# Fitting a minibinder to a strand edge and a charged helix

An exposed β-strand beside a helix poses a mixed chemical problem. The strand offers backbone groups that need well-aligned hydrogen-bond partners, while the helix mingles acidic, basic and nonpolar side chains. A binder has to compensate for the water it displaces from each polar group. Here the site belongs to a phage-related protein from the Terrabacteria group, and the designs are a ranked series of variants of a 64-residue minibinder.

Target sequence: MRWTVLLSDEVRTWYVGLSPSGKAATDRIIERLATYGYMLRMPHSKPLGDGLHELRFVAEDVSRRITYVLDREHQAVTLTTFRKQRLNERAEILRARRAQSAHEKARAADKHEAMKKGRKKP

Starting binder sequence: GRRLLYKFKDKSGDIIYLFKRDDAPDKDYPYLEVTESGTLTIHDPKSVREIFARAKRGEIEQIP

Predicted structure:
């Protein structure tokens, strides 16, 4: 099964600044997500509840996370990225949930507008 | 490694890069499409042929 991965502005900006080997490591985890979608499991992905997930990998010698959601169009939408540190995970997960909420709100608004245009009339 | 094979431009002006990877996690999907807008999609040979069919139909434009 094939998925499209959409990089958020935050994740794309971070990705552009990576070394070539950092980009290669990130490419590999993104390709796993594109290959497996919701079937991606530990050690590469961990569910965080409420439809939020995190990719887990090493890039540039640090433990890296990329948070994402899956949707019904076989799309994985990335949200935030952070370096895993001893005490930062709770704050970073809360930040990711805010990004998730913003994404879901924007998607709901887009569907409502599309329904108005694509619905018919009598 | 990945090798850039081709570039295309879509109607919105987004640039589409088509790569081949020798070490793809799934050997049936050795191609990678990356766009400047930030999408990544893996492809098998059949879906790559459809990309070129779209270019032939004028839906995207192959660029140097």
């Amino acid at each position: 099964m094939r998925w499209t991965v959409l990089l958020s502005d935050e994740v794309r900006t971070w990705y552009v600044g990576l070394s070539p080997s950092g980009k290669a490591a990130t490419d590999r985890i993104i390709e796993r997500l594109a290959t497996y979608g919701y079937m991606l499991r530990m050690p590469h992905s961990k569910p965080l509840g409420d439809g939020l997930h995190e990719l887990r990998f090493v890039a540039e010698d640090v433990s890296r996370r990329i948070t994402y959601v899956l949707d019904r169009e076989h799309q994985a939408v990335t949200l935030t990225t952070f370096r895993k540190q001893r005490l930062n995970e709770r704050a970073e997960i809360l930040r990711a949930r805010r990004a998730q909420s913003a994404h879901e709100k924007a998607r709901a608004a887009d569907k409502h507008e599309a329904m108005k245009k694509g619905r018919k009339k009598p | 490694g990945r090798r850039l094979l081709y570039k295309f431009k879509d109607k919105s002006g987004d640039i589409i890069y088509l790569f081949k990877r020798d070490d793809a996690p799934d050997k049936d999907y050795p191609y990678l499409e990356v766009t400047e807008s930030g999408t990544l999609t893996i492809h098998d040979p059949k879906s790559v042929r459809e990309i070129f069919a779209r270019a032939k139909r004028g839906e995207i434009e192959q660029i140097p």

All structures and effects on binding below are computational judgments about a modelled interface, not measurements. Each round alters the best design so far and is compared with it. The starting design cannot be placed on the target with confidence.

## Binder positions around the target helix

Round 1. What does D26M, which replaces an acidic binder loop residue with methionine, do?

Prediction: The change is predicted to be neutral and is not kept. Neither version has a reliable placement on the target, so the comparison says little about what position 26 prefers.

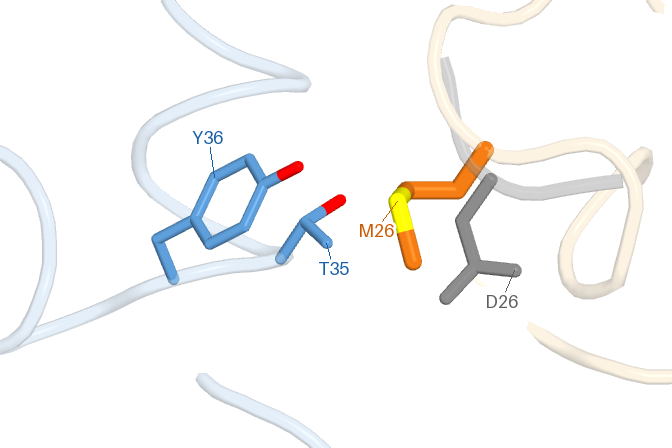
D26M is shown with target Thr35 and Tyr36, with the old side chain gray, the new one orange and target residues blue. Here and below, any dashes link polar atoms that lie close in one sampled model; the text counts only contacts that most of the models share.

Round 2. How does I42F, in the binder's fourth strand, fare?

Prediction: It is predicted to be strongly beneficial and is carried forward. The binder now takes a well-defined position, with its Phe42 resting against Ile30, Glu31 and Ala34 of the target helix. The flat ring reaches farther than branched isoleucine and probably fills this patch better.

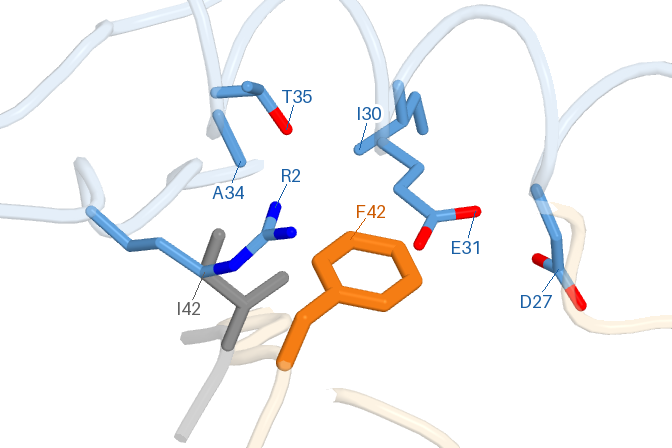
I42F is shown with target Arg2, Asp27, Ile30, Glu31, Ala34 and Thr35.

Round 3. What follows from R21V in the binder's second strand?

Prediction: The effect is predicted to be strongly deleterious, so Arg21 stays. Binder Arg21 forms a salt bridge with target Glu31, which the short, uncharged valine hardly reaches. The binder also shifts, and its Phe42 leaves target Ile30 and meets target Arg2. This suggests that the bridge helps hold the ring in place.

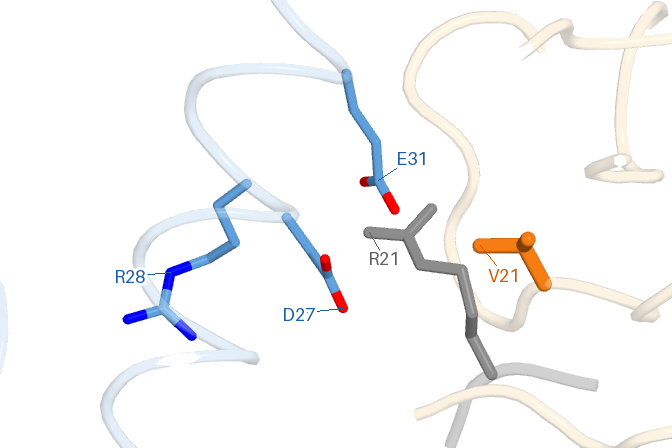
R21V is shown with target Asp27, Arg28 and Glu31.

## The loop near target Arg12

Round 4. What happens when S37I puts a branched, nonpolar side chain in this binder loop?

Prediction: S37I is predicted to be deleterious and is dropped. Serine only grazes target Leu7 and Arg12, and isoleucine merely adds a faint touch on target Leu6. Elsewhere, binder Asp26 comes close to the similarly charged target Glu31. Repulsion without any real gain in packing may explain the cost.

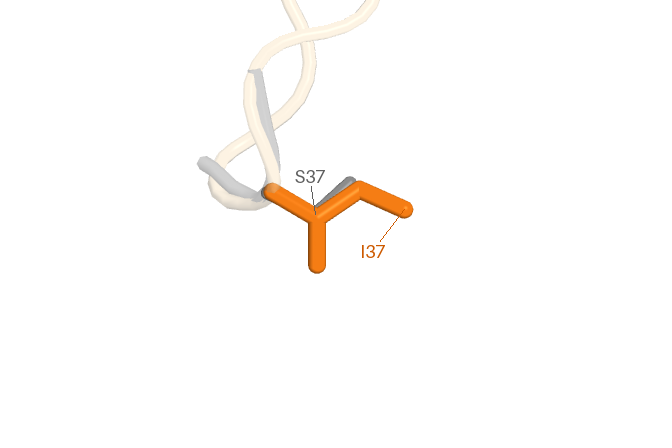
S37I is shown with no target residue close enough to be drawn.

Round 5. How does the neighbouring change E36W compare?

Prediction: It is predicted to be deleterious, and Glu36 remains. Despite its size, tryptophan skims target Arg12 just as glutamate does. The salt bridge between binder Asp26 and target Arg2 disappears, so the harm may be indirect.

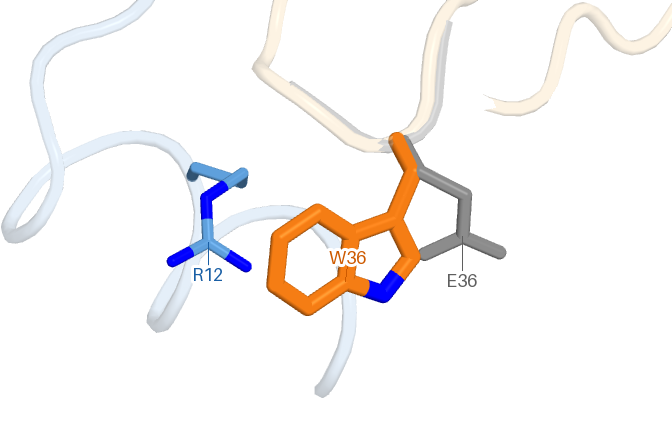
E36W is shown with target Arg12.

## Across the binding face

Round 6. What comes of pairing Y29R, in a binder loop, with L40A, in the fourth strand?

Prediction: Together they are predicted to be strongly deleterious, and neither is kept. Binder Tyr29 lies against target Arg2, while binder Leu40 hydrogen-bonds to target Val5, backbone to backbone, and packs against target Leu7 and Ile30. The variant has no dependable placement. Arginine could repel target Arg2 and alanine could leave a hollow, but their effects cannot be separated.

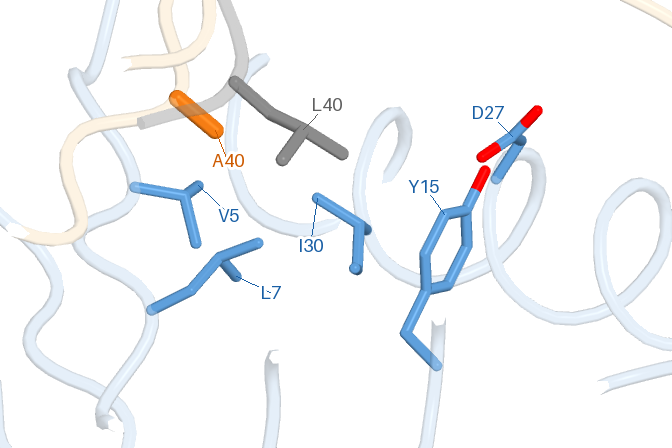
L40A is shown with target Val5, Leu7, Tyr15, Asp27 and Ile30.

Round 7. What about the binder loop changes D23Y and S37Q?

Prediction: This pair is predicted to be strongly deleterious and is set aside. In the best design so far, Asp23 has no consistent target partner and Ser37 only brushes target Leu7 and Arg12. Yet the variant's position becomes uncertain. These contacts do not explain so large a loss.

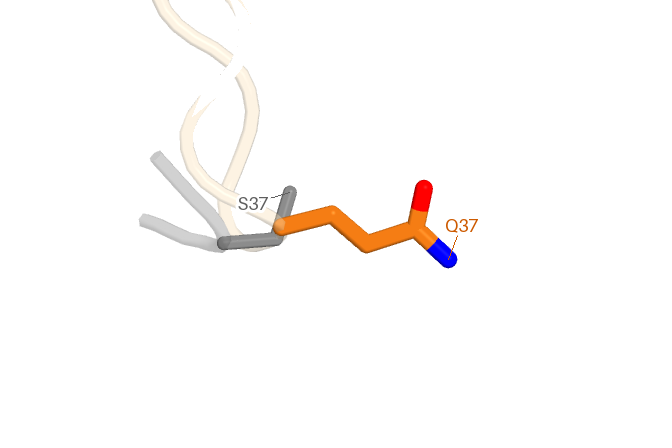
S37Q is shown with no target residue near enough to appear.

Round 8. How does the binder respond to R2E in its first strand together with T41S in its fourth?

Prediction: The combination is predicted to be strongly deleterious and is discarded. Binder Arg2 hydrogen-bonds to target Tyr15 and forms a salt bridge with target Asp27, whereas binder Thr41 scarcely meets target Thr4. After the changes, no clear binding arrangement remains. Reversing the charge beside Asp27 is a plausible cause, though T41S may contribute.

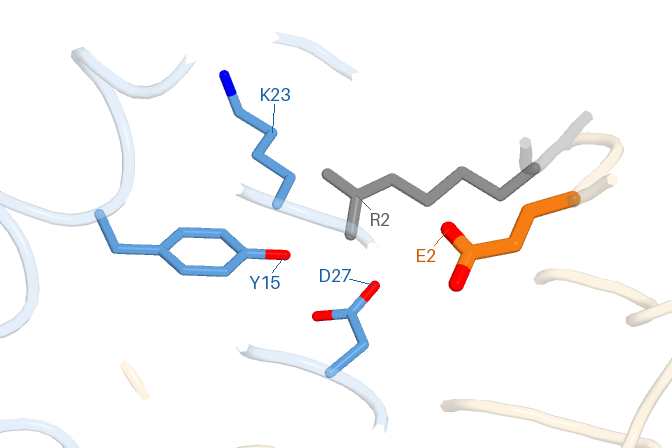
R2E is shown with target Tyr15, Lys23 and Asp27.

Round 9. What does R21F, an aromatic substitution in the binder's second strand, do?

Prediction: R21F is predicted to be strongly deleterious, so arginine is retained. The ring leans on target Asp27, but the salt bridge to target Glu31 is gone. Since small valine and large phenylalanine both fare poorly, the position probably depends on arginine's charge and reach more than on bulk.

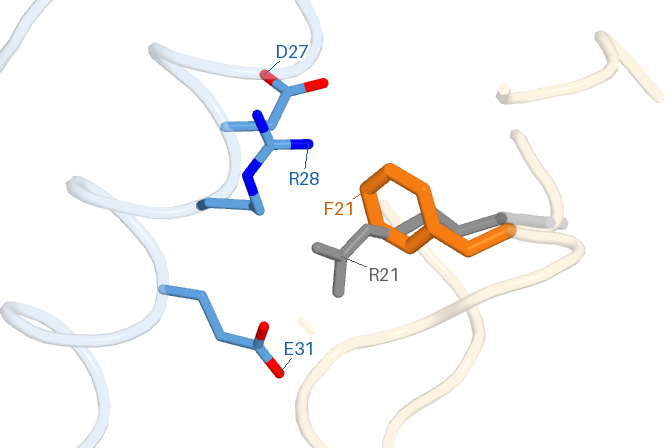
R21F is shown with target Asp27, Arg28 and Glu31.

## The binder's fourth strand and the loop before it

Round 10. What if F42E places an acid in the fourth strand?

Prediction: The change is predicted to be strongly deleterious and is not adopted. Binder Phe42 covers target Ile30, Glu31 and Ala34, and with glutamate there the binder cannot be placed reliably. A carboxylate is likely a poor match for both the nonpolar surface and the negative charge of Glu31.

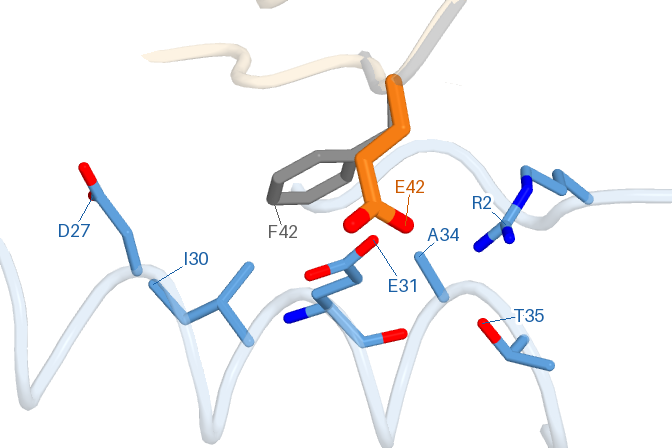
F42E, laid onto the earlier design's pose, is shown with target residues including Ile30, Glu31 and Ala34.

Round 11. How does E36L, in the preceding loop, turn out?

Prediction: Leucine here is predicted to be deleterious, so Glu36 stays. Contact with target Arg12 remains marginal, and binder Asp26 loses its salt bridge to target Arg2, as it does with E36W. The shared pattern suggests that removing glutamate matters more than the shape of its replacement, although the local contacts do not show why.

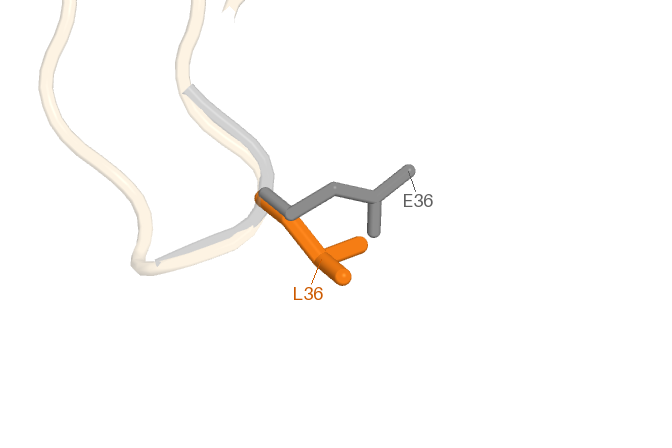
E36L is shown with no target residue within drawing distance.

Round 12. What is the effect of F42W, which enlarges the aromatic side chain?

Prediction: It is predicted to be strongly deleterious, and Phe42 is kept. The defined fit against target Ile30, Glu31 and Ala34 gives way to an uncertain placement. Aromatic character alone seems insufficient, perhaps because the broader indole does not fit the space.

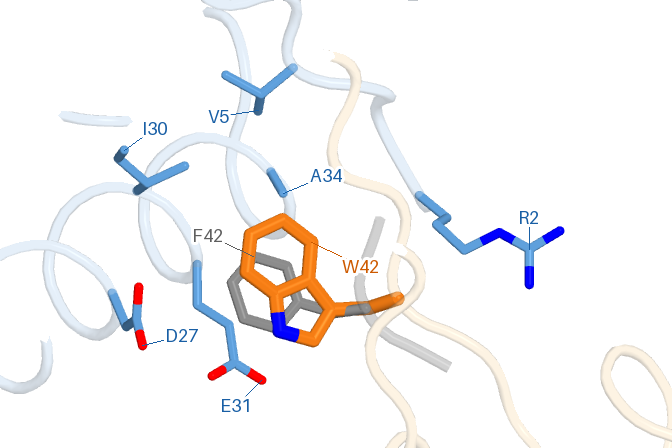
F42W is shown with target Arg2, Val5, Asp27, Ile30, Glu31 and Ala34.

Round 13. What about F42N, which puts a small amide at the same position?

Prediction: F42N is predicted to be strongly deleterious and is dropped. The binder again has no settled position. Asparagine is probably too short and polar to cover target Ile30 and Ala34. Alongside isoleucine, glutamate and tryptophan, it points to a need for both nonpolar character and a particular shape.

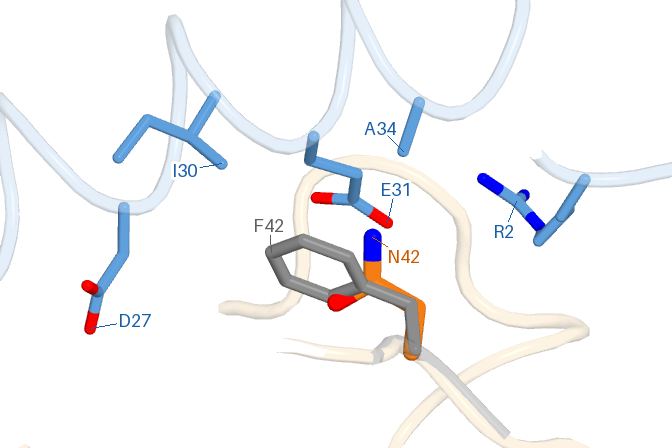
F42N, laid onto the earlier design's pose, is shown with target Arg2, Asp27, Ile30, Glu31 and Ala34.

Round 14. How do the adjacent strand changes T39R and L40F fare together?

Prediction: The pair is predicted to be beneficial, and both join I42F in the best design so far. Where binder Thr39 lightly touches target Thr4, Val5 and Leu6, Arg39 packs along Thr4 and Leu6. Binder Phe40 keeps leucine's backbone hydrogen bond to target Val5 and its packing against target Leu7 and Ile30, and also reaches target Tyr15. Fuller coverage around the target strand may explain the gain, but neither change can be credited alone.

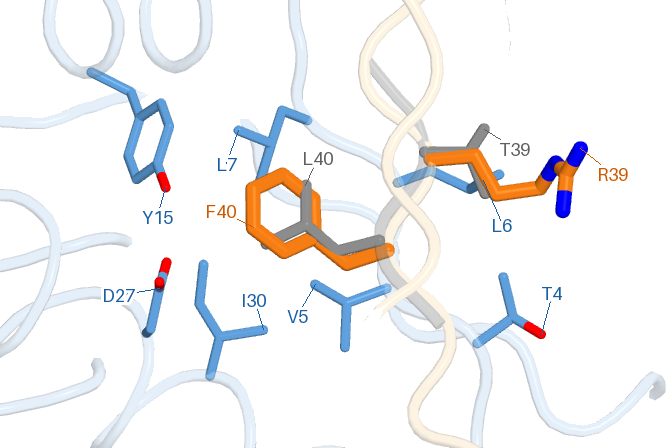
T39R and L40F are shown with target Thr4, Val5, Leu6, Leu7, Tyr15, Asp27 and Ile30.

Round 15. What results from Y29M in a binder loop combined with R39P in the strand?

Prediction: These changes are predicted to be strongly deleterious, and neither is carried forward. Binder Tyr29 rests on target Arg2 and binder Arg39 on target Thr4 and Leu6, but the variant lacks a trustworthy placement. Proline has no backbone NH and may distort the pairing strand, while methionine lacks tyrosine's flat face. Either or both could be responsible.

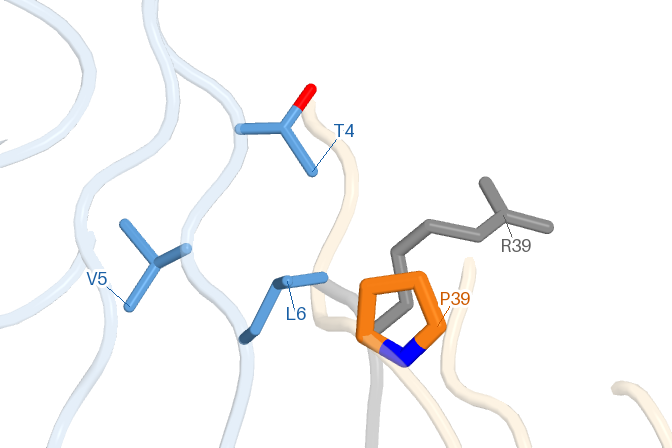
R39P is shown with target Thr4, Val5 and Leu6.

## The helix surface and the rim

Round 16. What does P25L do in the loop after the binder's second strand?

Prediction: It is predicted to be strongly beneficial and enters the best design so far. Binder Pro25 packs only against target Glu31, whereas Leu25 spreads across target Arg28, Glu31 and Arg32. The backbones of binder Leu25 and Asp26 also gain hydrogen bonds to Glu31. Replacing proline frees a backbone NH and probably lets the loop adjust, while leucine can lie on the hydrocarbon stems of the charged side chains.

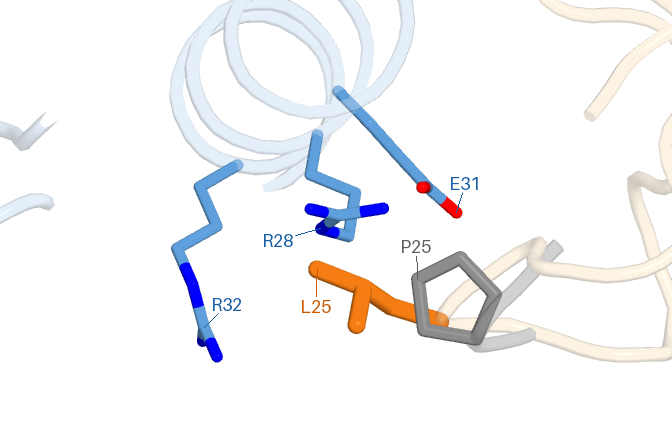
P25L is shown with target Arg28, Glu31 and Arg32.

Round 17. How does L32K, in the binder's third strand, compare?

Prediction: The lysine is predicted to be deleterious, so Leu32 stays. Binder Leu32 makes only glancing contact with target Asp27. Lys32 packs against that aspartate, forms a salt bridge with it and hydrogen-bonds to target Tyr15. These added contacts do not account for the outcome. Lysine may compete with binder Arg2 for the same partners, or leucine may help support the binder's fold.

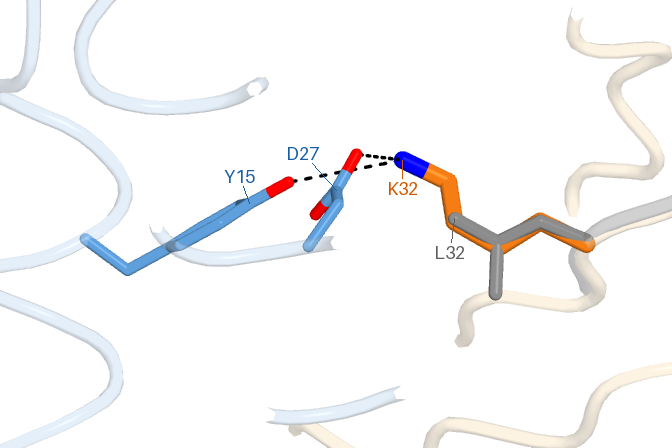
L32K is shown with target Tyr15 and Asp27.

Round 18. What happens with D44S, in the loop beyond the binder's fourth strand?

Prediction: D44S is predicted to be neutral and is not taken up. Neither aspartate nor serine contacts the target consistently, which fits the lack of an effect.

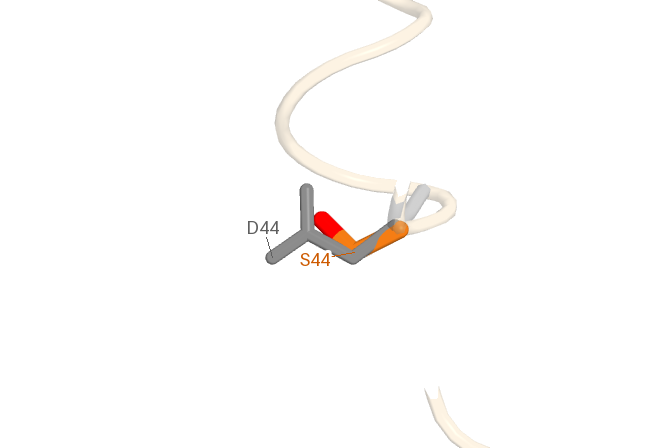
D44S is shown with no target residue close enough to be drawn.

## What the target asks of a binder

The best design overall carries P25L, T39R, L40F and I42F. It is predicted to be far better than the starting design, and its interface is confidently modelled.

Final binder sequence: GRRLLYKFKDKSGDIIYLFKRDDALDKDYPYLEVTESGRFTFHDPKSVREIFARAKRGEIEQIP

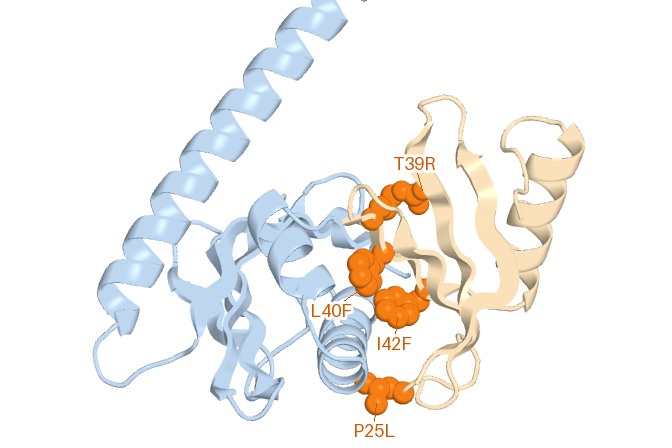
The whole final complex is shown with the target pale blue, the binder pale orange and the side chains that differ from the start as orange spheres.

The predictions favor a binder strand that pairs with the target's, through backbone hydrogen bonds from binder Gly38 to target Leu7 and from binder Phe40 to target Val5. On that strand, phenylalanine is the clear preference among the residues tried at position 42, where it covers target Ile30, Glu31 and Ala34. Binder Arg39 and Phe40 are favored as a pair that extends the packing.

Along the helix, the predictions favor basic residues opposite the acids: binder Arg21 for target Glu31 and, on less direct evidence, binder Arg2 for target Asp27. They also prefer leucine to proline at binder position 25, with the loop backbone free to hydrogen-bond to target Glu31. In the final model, binder Asp23 pairs with target Arg28, while binder Asp26 and Tyr29 engage target Arg2.

The predictions disfavor polar or oversized residues at binder position 42, nonpolar replacements for Arg21, and hydrophobic side chains at positions 36 and 37, where they find little to pack against. They also disfavor lysine at position 32, a reminder that an added salt bridge need not improve predicted binding.